Interviewer: An arginine projects from a helix beside an exposed loop on our target, a DUF1617 family protein. The binder is a 92-residue minibinder.

The target sequence: MKTTISFKNRELAGIANTLGQFKLKGKASLGRSALIRKLASKQEEYVADRVEIQQKYFEADKEGNLKTLDDGSEKLIPKPELADEKDPSKLGKGPEADLNSEMNELSDDLANIDFSEYSARFKGLKASLDDYPYELDKEDAIVYERVYDQLEQAFAKDSKEEQ

The starting binder: SDDLSDEDKVYIIFFQFLQLLEALMDNPEGVVEKSKAFIKKLSKKYSKEVLEKFYAFLKGKEEIIKKSGITKLGFKIFLKFLPVLKEFLKNN

A model of the two together, with the target as the first chain:
Amino acid sequence: MKTTISFKNRELAGIANTLGQFKLKGKASLGRSALIRKLASKQEEYVADRVEIQQKYFEADKEGNLKTLDDGSEKLIPKPELADEKDPSKLGKGPEADLNSEMNELSDDLANIDFSEYSARFKGLKASLDDYPYELDKEDAIVYERVYDQLEQAFAKDSKEEQ
Amino acid sequence: SDDLSDEDKVYIIFFQFLQLLEALMDNPEGVVEKSKAFIKKLSKKYSKEVLEKFYAFLKGKEEIIKKSGITKLGFKIFLKFLPVLKEFLKNN
């Protein structure tokens, strides 16, 4: 049984913000609460994955924490072999392009939200959004469509499996 | 009306805080100034009581962030943010 909805890592923040703008009551609001908490957990994973990428390019201490310059700038310290030849406080152009490429790929990766333990609450959330009567601005309306499409796909398959 | 709880608001704020953390890990200059701007923005939308709950929420994460994979999320930035929020709440 498939009880997942999926969003790109770069979408997570916008979804959480728009969820907070919806006017919801009862089970729909409980579904929103469960979804917000799961999105936050995925955002924490996303940020941790970004740090893992940074550790490939920047110096870290014994505990794996990224080092910064002692001059108060708080700039990360490139690994010597990856540093720019003219300015060792910066990554070389090649390593910088590689870092940016990895970060872009990660931002496009899917965060998969399993809602199986909250299926009734998510169904309530979907039902409230079926006929959502309040006006949304342009940005919120785009996010509304993304969230609704994912919920509709999830529960359309669930409805077809009923006997 | 709307049933959005203070706990939900804290999680929404935390989500936005994690975005701030991402941005600062790429360019950590001006952490204090950017933290102040972020907190001022939040104060226009959320009550002092909600921000106090957010501060308590972050304090509860401090040791976990230090010792877990999450501690690699720019722990130094996190440590600079906490006193800025505390000072804002003390003065407002």

How do they meet?

Designer: That arginine, R32, meets the binder's N-terminal loop, while the binder's first helix lies along the target's helices. All structures and binding changes here come from computation, not measurement. Each step is compared with the baseline, the best design so far.

Interviewer: What does K61Y do in the binder's third helix?

Designer: It is predicted to be harmful. Lysine forms a salt bridge with target E44. Tyrosine hydrogen-bonds to that glutamate and rests against it, but apparently cannot make up for the lost charge pairing.

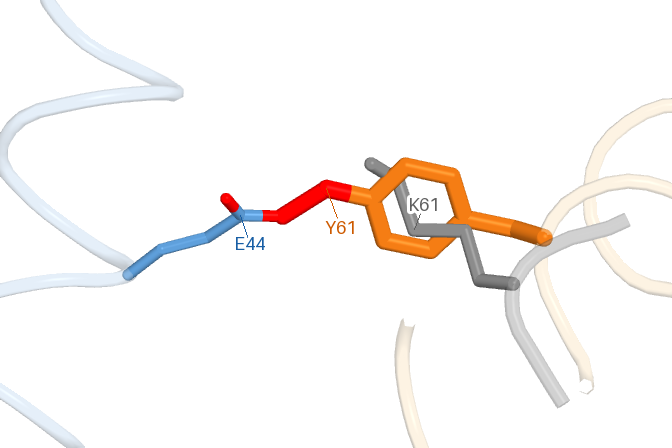
K61Y beside target E44, with the old side chain gray, the new one orange and target residues blue. Here and below, any dashes link polar atoms that lie close in one sampled model; only those that persist from model to model count as bonds in the text.

Interviewer: And L4V in the N-terminal loop, with E22A in the first helix?

Designer: The modelled interface deteriorates sharply. Leucine lies against target G20 and R32, whereas the shorter valine only grazes R32. Alanine loses the glutamate's packing with target R50. Binder D2 and D3 also lose contacts, suggesting a loosened loop, though neither substitution can be blamed alone.

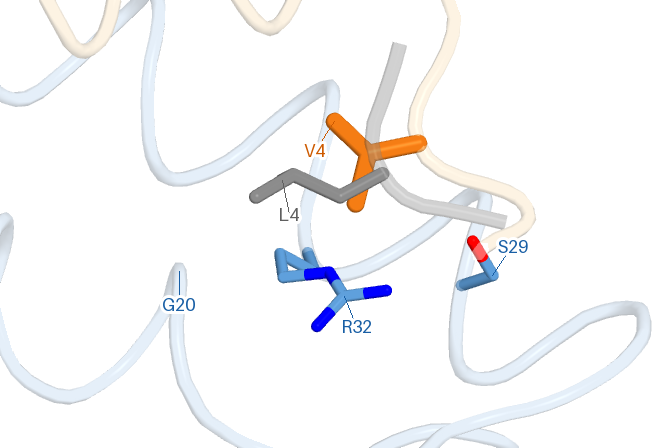
L4V with target G20, S29 and R32.

Interviewer: What about D2F in that loop?

Designer: It is expected to reduce affinity greatly. Aspartate sits against target K23 and forms a salt bridge with R32, which phenylalanine cannot supply. The variant cannot be placed reliably, so that explanation is tentative.

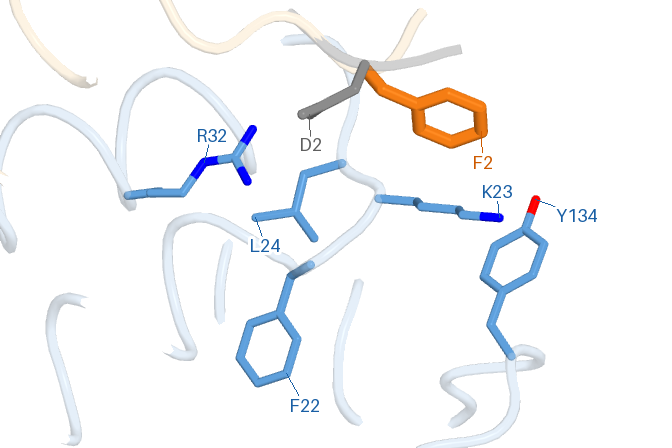
D2F with target F22, K23, L24, R32 and Y134.

Interviewer: Suppose the loop takes S1E and D2E?

Designer: That pair is predicted to be harmful. Position 1 goes from glancing contact to packing against target K25, but position 2 loses its hold on K23 and R32. Binder D3 also loses hydrogen bonds to the target backbone. Negative charge alone seems insufficient.

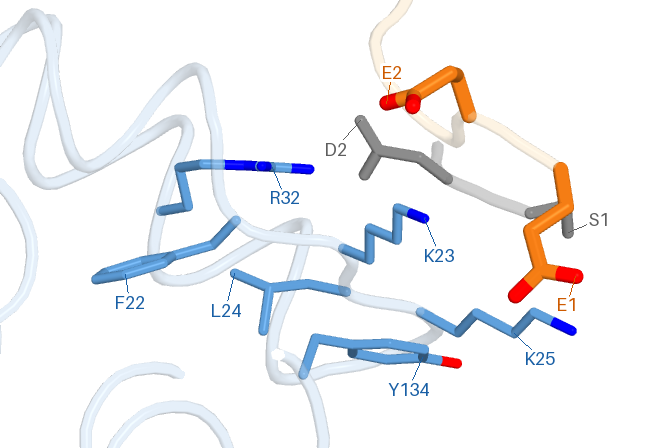
S1E and D2E near target K23, K25 and R32.

Interviewer: How does K76R fare in the fourth helix?

Designer: It is predicted to be harmless, without being helpful. Arginine retains the hydrogen bond to target T68 and adds a salt bridge with E74, to no evident advantage. Lysine stays.

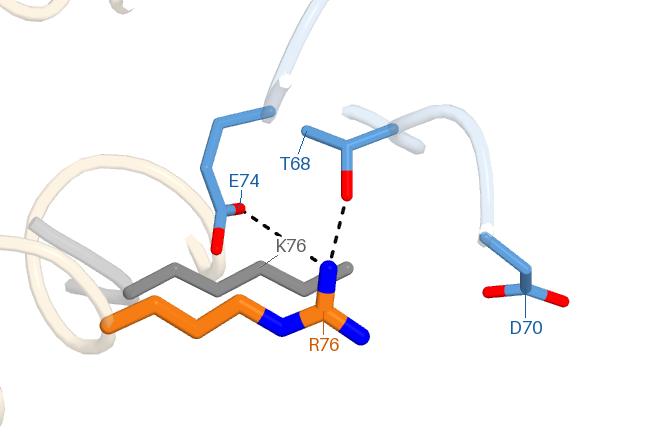
K76R with target T68, D70 and E74.

Interviewer: And L73S in the same helix?

Designer: Expected affinity is about the same, so the baseline stands. Leucine has no consistent partner in this design, and serine only brushes target V51, N65 and L66, so there is probably little to lose.

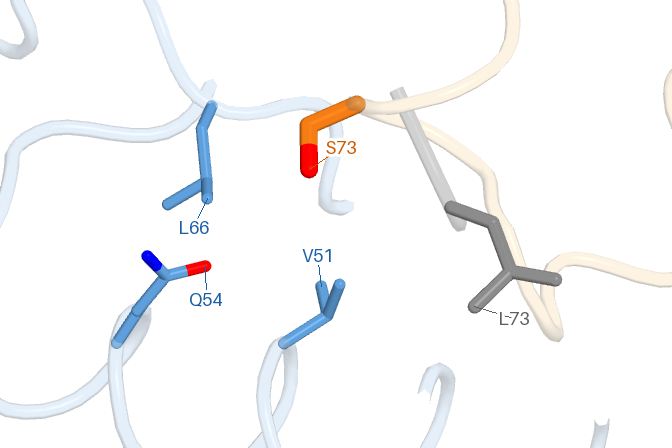
L73S near target V51, Q54 and L66, with the old binder overlaid on the new pose.

Interviewer: What happens with D8T in the first helix?

Designer: It is predicted to be very harmful. Aspartate nestles against target S33 and hydrogen-bonds to it. Threonine is neutral, branched and less suited to helices, any of which might matter, but its contacts are unknown because the variant's placement is uncertain.

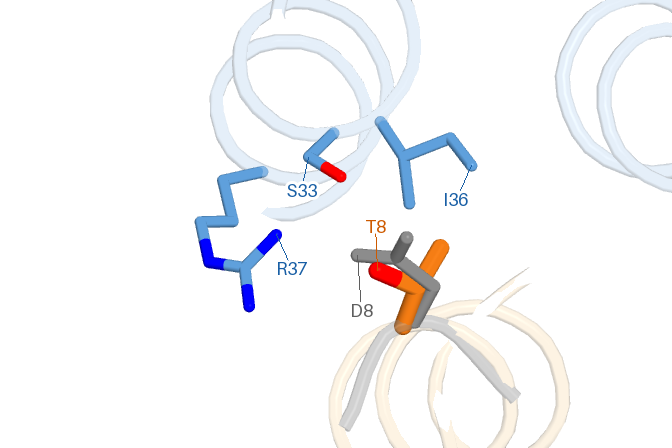
D8T near target S33, I36 and R37, with the variant overlaid on the earlier pose.

Interviewer: And T71G, in the loop before the fourth helix?

Designer: The modelled interface improves, making this the new baseline. Both residues merely skim target N65, but neighbouring binder K72 gains a backbone hydrogen bond to it. Glycine's flexibility may let the backbone turn into position.

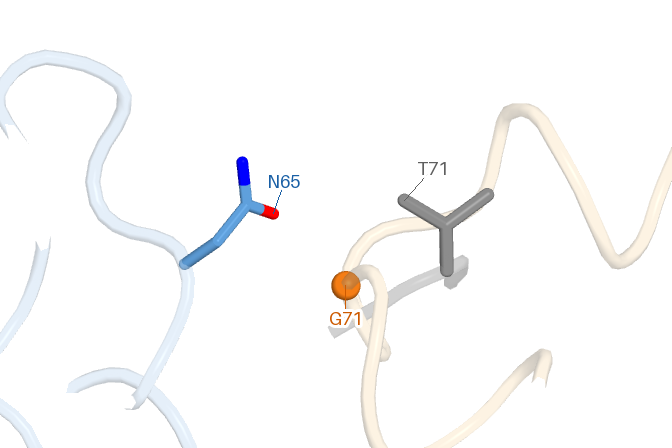
T71G beside target N65.

Interviewer: From there, what do D3T and L4G do in the N-terminal loop?

Designer: Together they are expected to reduce affinity severely. Aspartate's position loses hydrogen bonds with target L24, G26 and S29, and glycine gives up leucine's packing against R32. Binder D2 takes over the backbone pairing with target L24 but loses its salt bridge, suggesting the loop slips out of register.

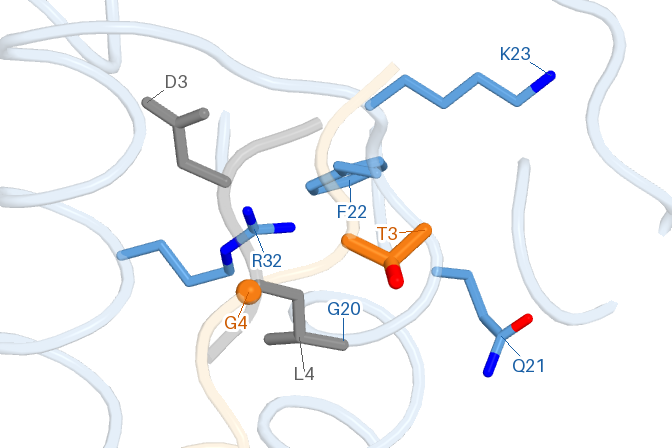
D3T and L4G near target G20 to K23 and R32, with the old binder overlaid on the new pose.

Interviewer: What about D2L, with F15W in the first helix?

Designer: The modelled interface deteriorates badly. Leucine loses the salt bridge with target R32, and binder D3 loses its backbone pairing. Tryptophan shares much of phenylalanine's largely nonpolar patch, trading target L12 and A13 for I15, L19 and I36. The disturbed loop could explain the result, but tryptophan's share is unknown.

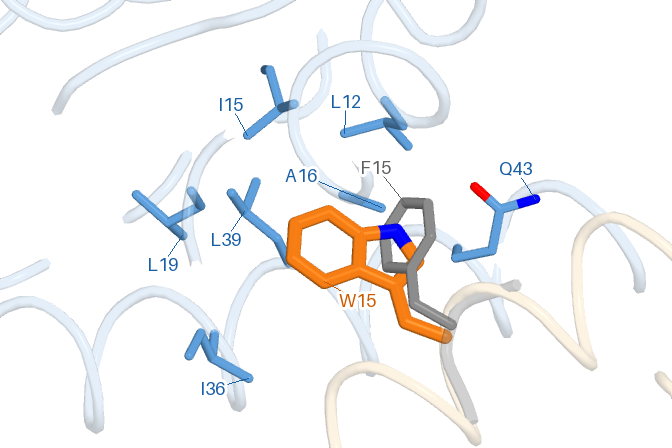
F15W among target L12, I15, A16, L19, I36, L39 and Q43.

Interviewer: And F14Y with D26Y, both in the first helix?

Designer: This step is predicted to be harmless, though it isn't carried forward. Position 14 keeps its packing with target E44 and adds a hydrogen bond. Position 26 exchanges a salt bridge to target R50 and a hydrogen bond to Q54 for faint contacts. Gains and losses may cancel.

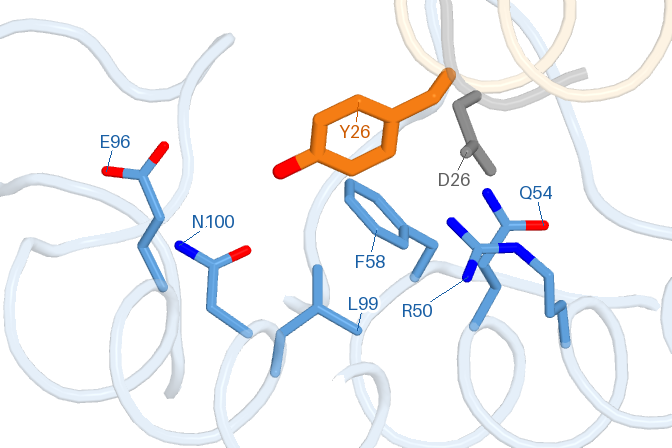
D26Y near target R50, Q54, F58, E96 and L99.

Interviewer: What does D2E do alone?

Designer: It is expected to reduce affinity. Glutamate keeps the charge yet loses aspartate's contacts with target K23, L24 and R32, and binder D3 loses hydrogen bonds to target L24 and G26. One extra methylene appears to spoil the fit.

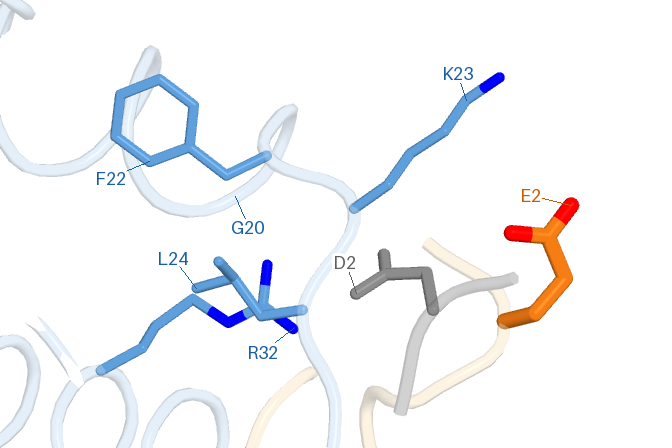
D2E near target K23, L24 and R32.

Interviewer: And E22I in the first helix?

Designer: The modelled interface holds level, and the baseline stays. Glutamate's hydrogen bond to target Q43 and salt bridge with R50 give way to packing across Y46, V47 and R50. Nonpolar contact seems a fair exchange here.

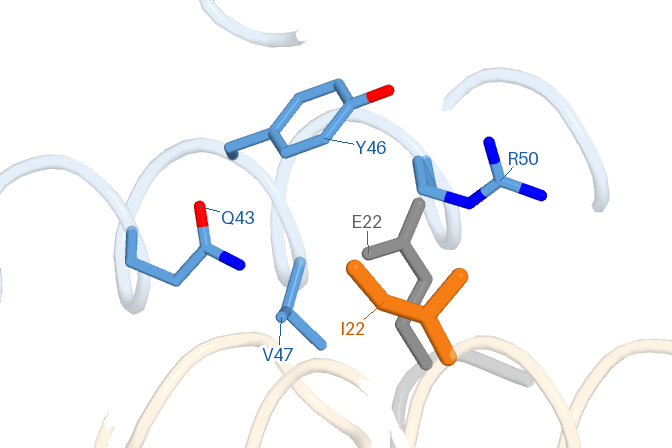
E22I with target Q43, Y46, V47 and R50.

Interviewer: How about L4E in the N-terminal loop?

Designer: That is predicted to be very harmful. Both side chains lie against target R32, so the contacts don't explain it. Possibly a charge is costly in a spot that suits a hydrophobic residue.

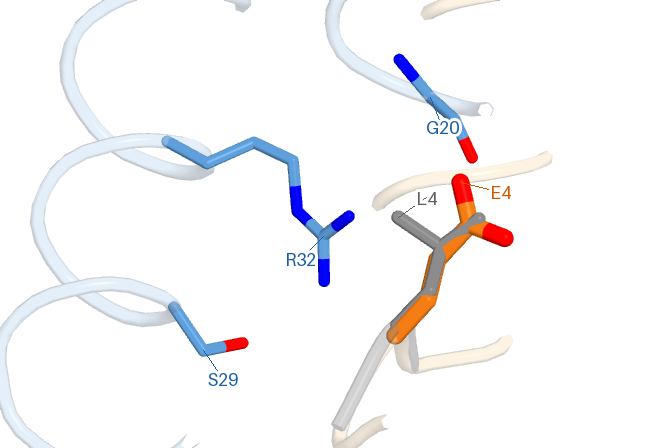
L4E with target G20, S29 and R32.

Interviewer: What of E22Q with G69R, in the loop before the fourth helix?

Designer: The pair is expected to enhance affinity and joins the baseline. Glutamine loses the salt bridge but still lies against target R50, keeps the Q43 hydrogen bond and adds packing with Y46 and V47. Where glycine hardly reaches the target, arginine rests on A48 and forms salt bridges with D49 and E52. Either substitution, or both, could be responsible.

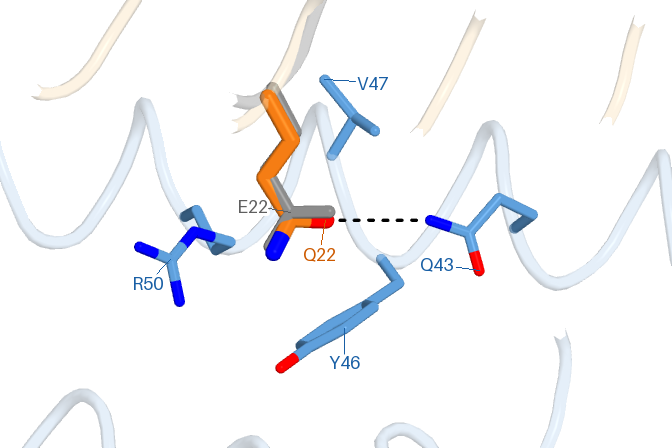
E22Q with target Q43, Y46, V47 and R50.

Interviewer: And F15A in the first helix?

Designer: It is predicted to be helpful, and it is kept. Phenylalanine contacts target L12, A13, A16, L39, A40 and Q43, while alanine retains only A13 and A40. However, binder I12 now reaches target A16. Removing the ring may let the helices settle together, so a residue with more contacts need not fit better.

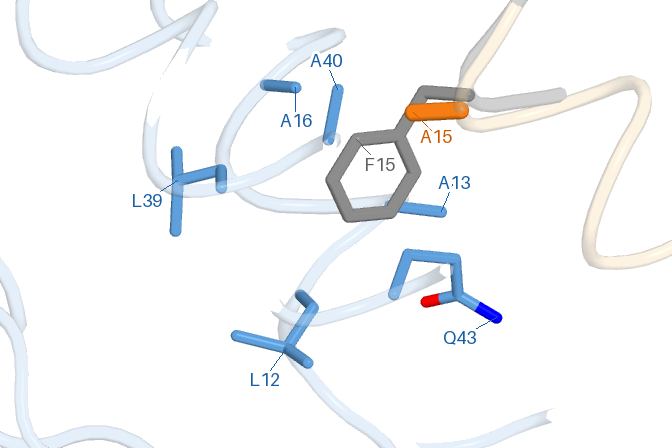
F15A among target L12, A13, A16, L39, A40 and Q43.

Interviewer: What about E7D in the first helix, with L73T in the fourth?

Designer: Predicted affinity barely moves, and neither is adopted. The shorter aspartate loses the salt bridge with target R37. Leucine, which in this baseline meets target T68 and L76, yields to a threonine that keeps T68 and hydrogen-bonds to the L66 backbone, perhaps offsetting the loss.

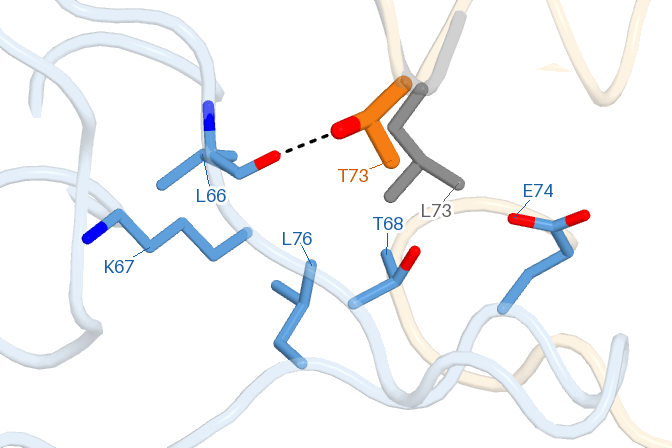
L73T near target L66, T68 and L76.

Interviewer: Which design comes out best overall?

Designer: The one carrying F15A, E22Q, G69R and T71G. Its modelled interface is far better than the starting one and is predicted with confidence.

Its sequence: SDDLSDEDKVYIIFAQFLQLLQALMDNPEGVVEKSKAFIKKLSKKYSKEVLEKFYAFLKGKEEIIKKSRIGKLGFKIFLKFLPVLKEFLKNN

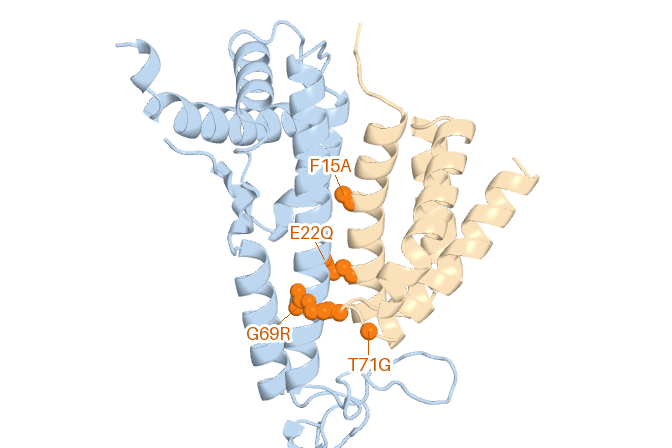
The final complex, with the target pale blue, the binder pale orange and side chains that differ from the start as orange spheres.

Interviewer: So what does this target want from a binder?

Designer: The predictions favor a closely fitted N-terminal loop, with binder D2 pairing with target R32, binder D3 bonding to the target's loop backbone, and leucine at position 4. In the first helix, they favor aspartate at 8 against target S33, and a small alanine at 15 alongside the hydrophobic I12. Glutamine at 22, facing target Q43 and Y46, does well together with arginine at 69, facing acidic D49 and E52. Glycine at 71 suits the turn near target N65.

Binder positions 73 and 76 tolerate the alternatives tried. The predictions argue against lengthening D2 or removing its charge, putting an acid at 4, threonine at 8 or tyrosine at 61, and combinations that shrink L4 and disturb the loop's backbone pairing.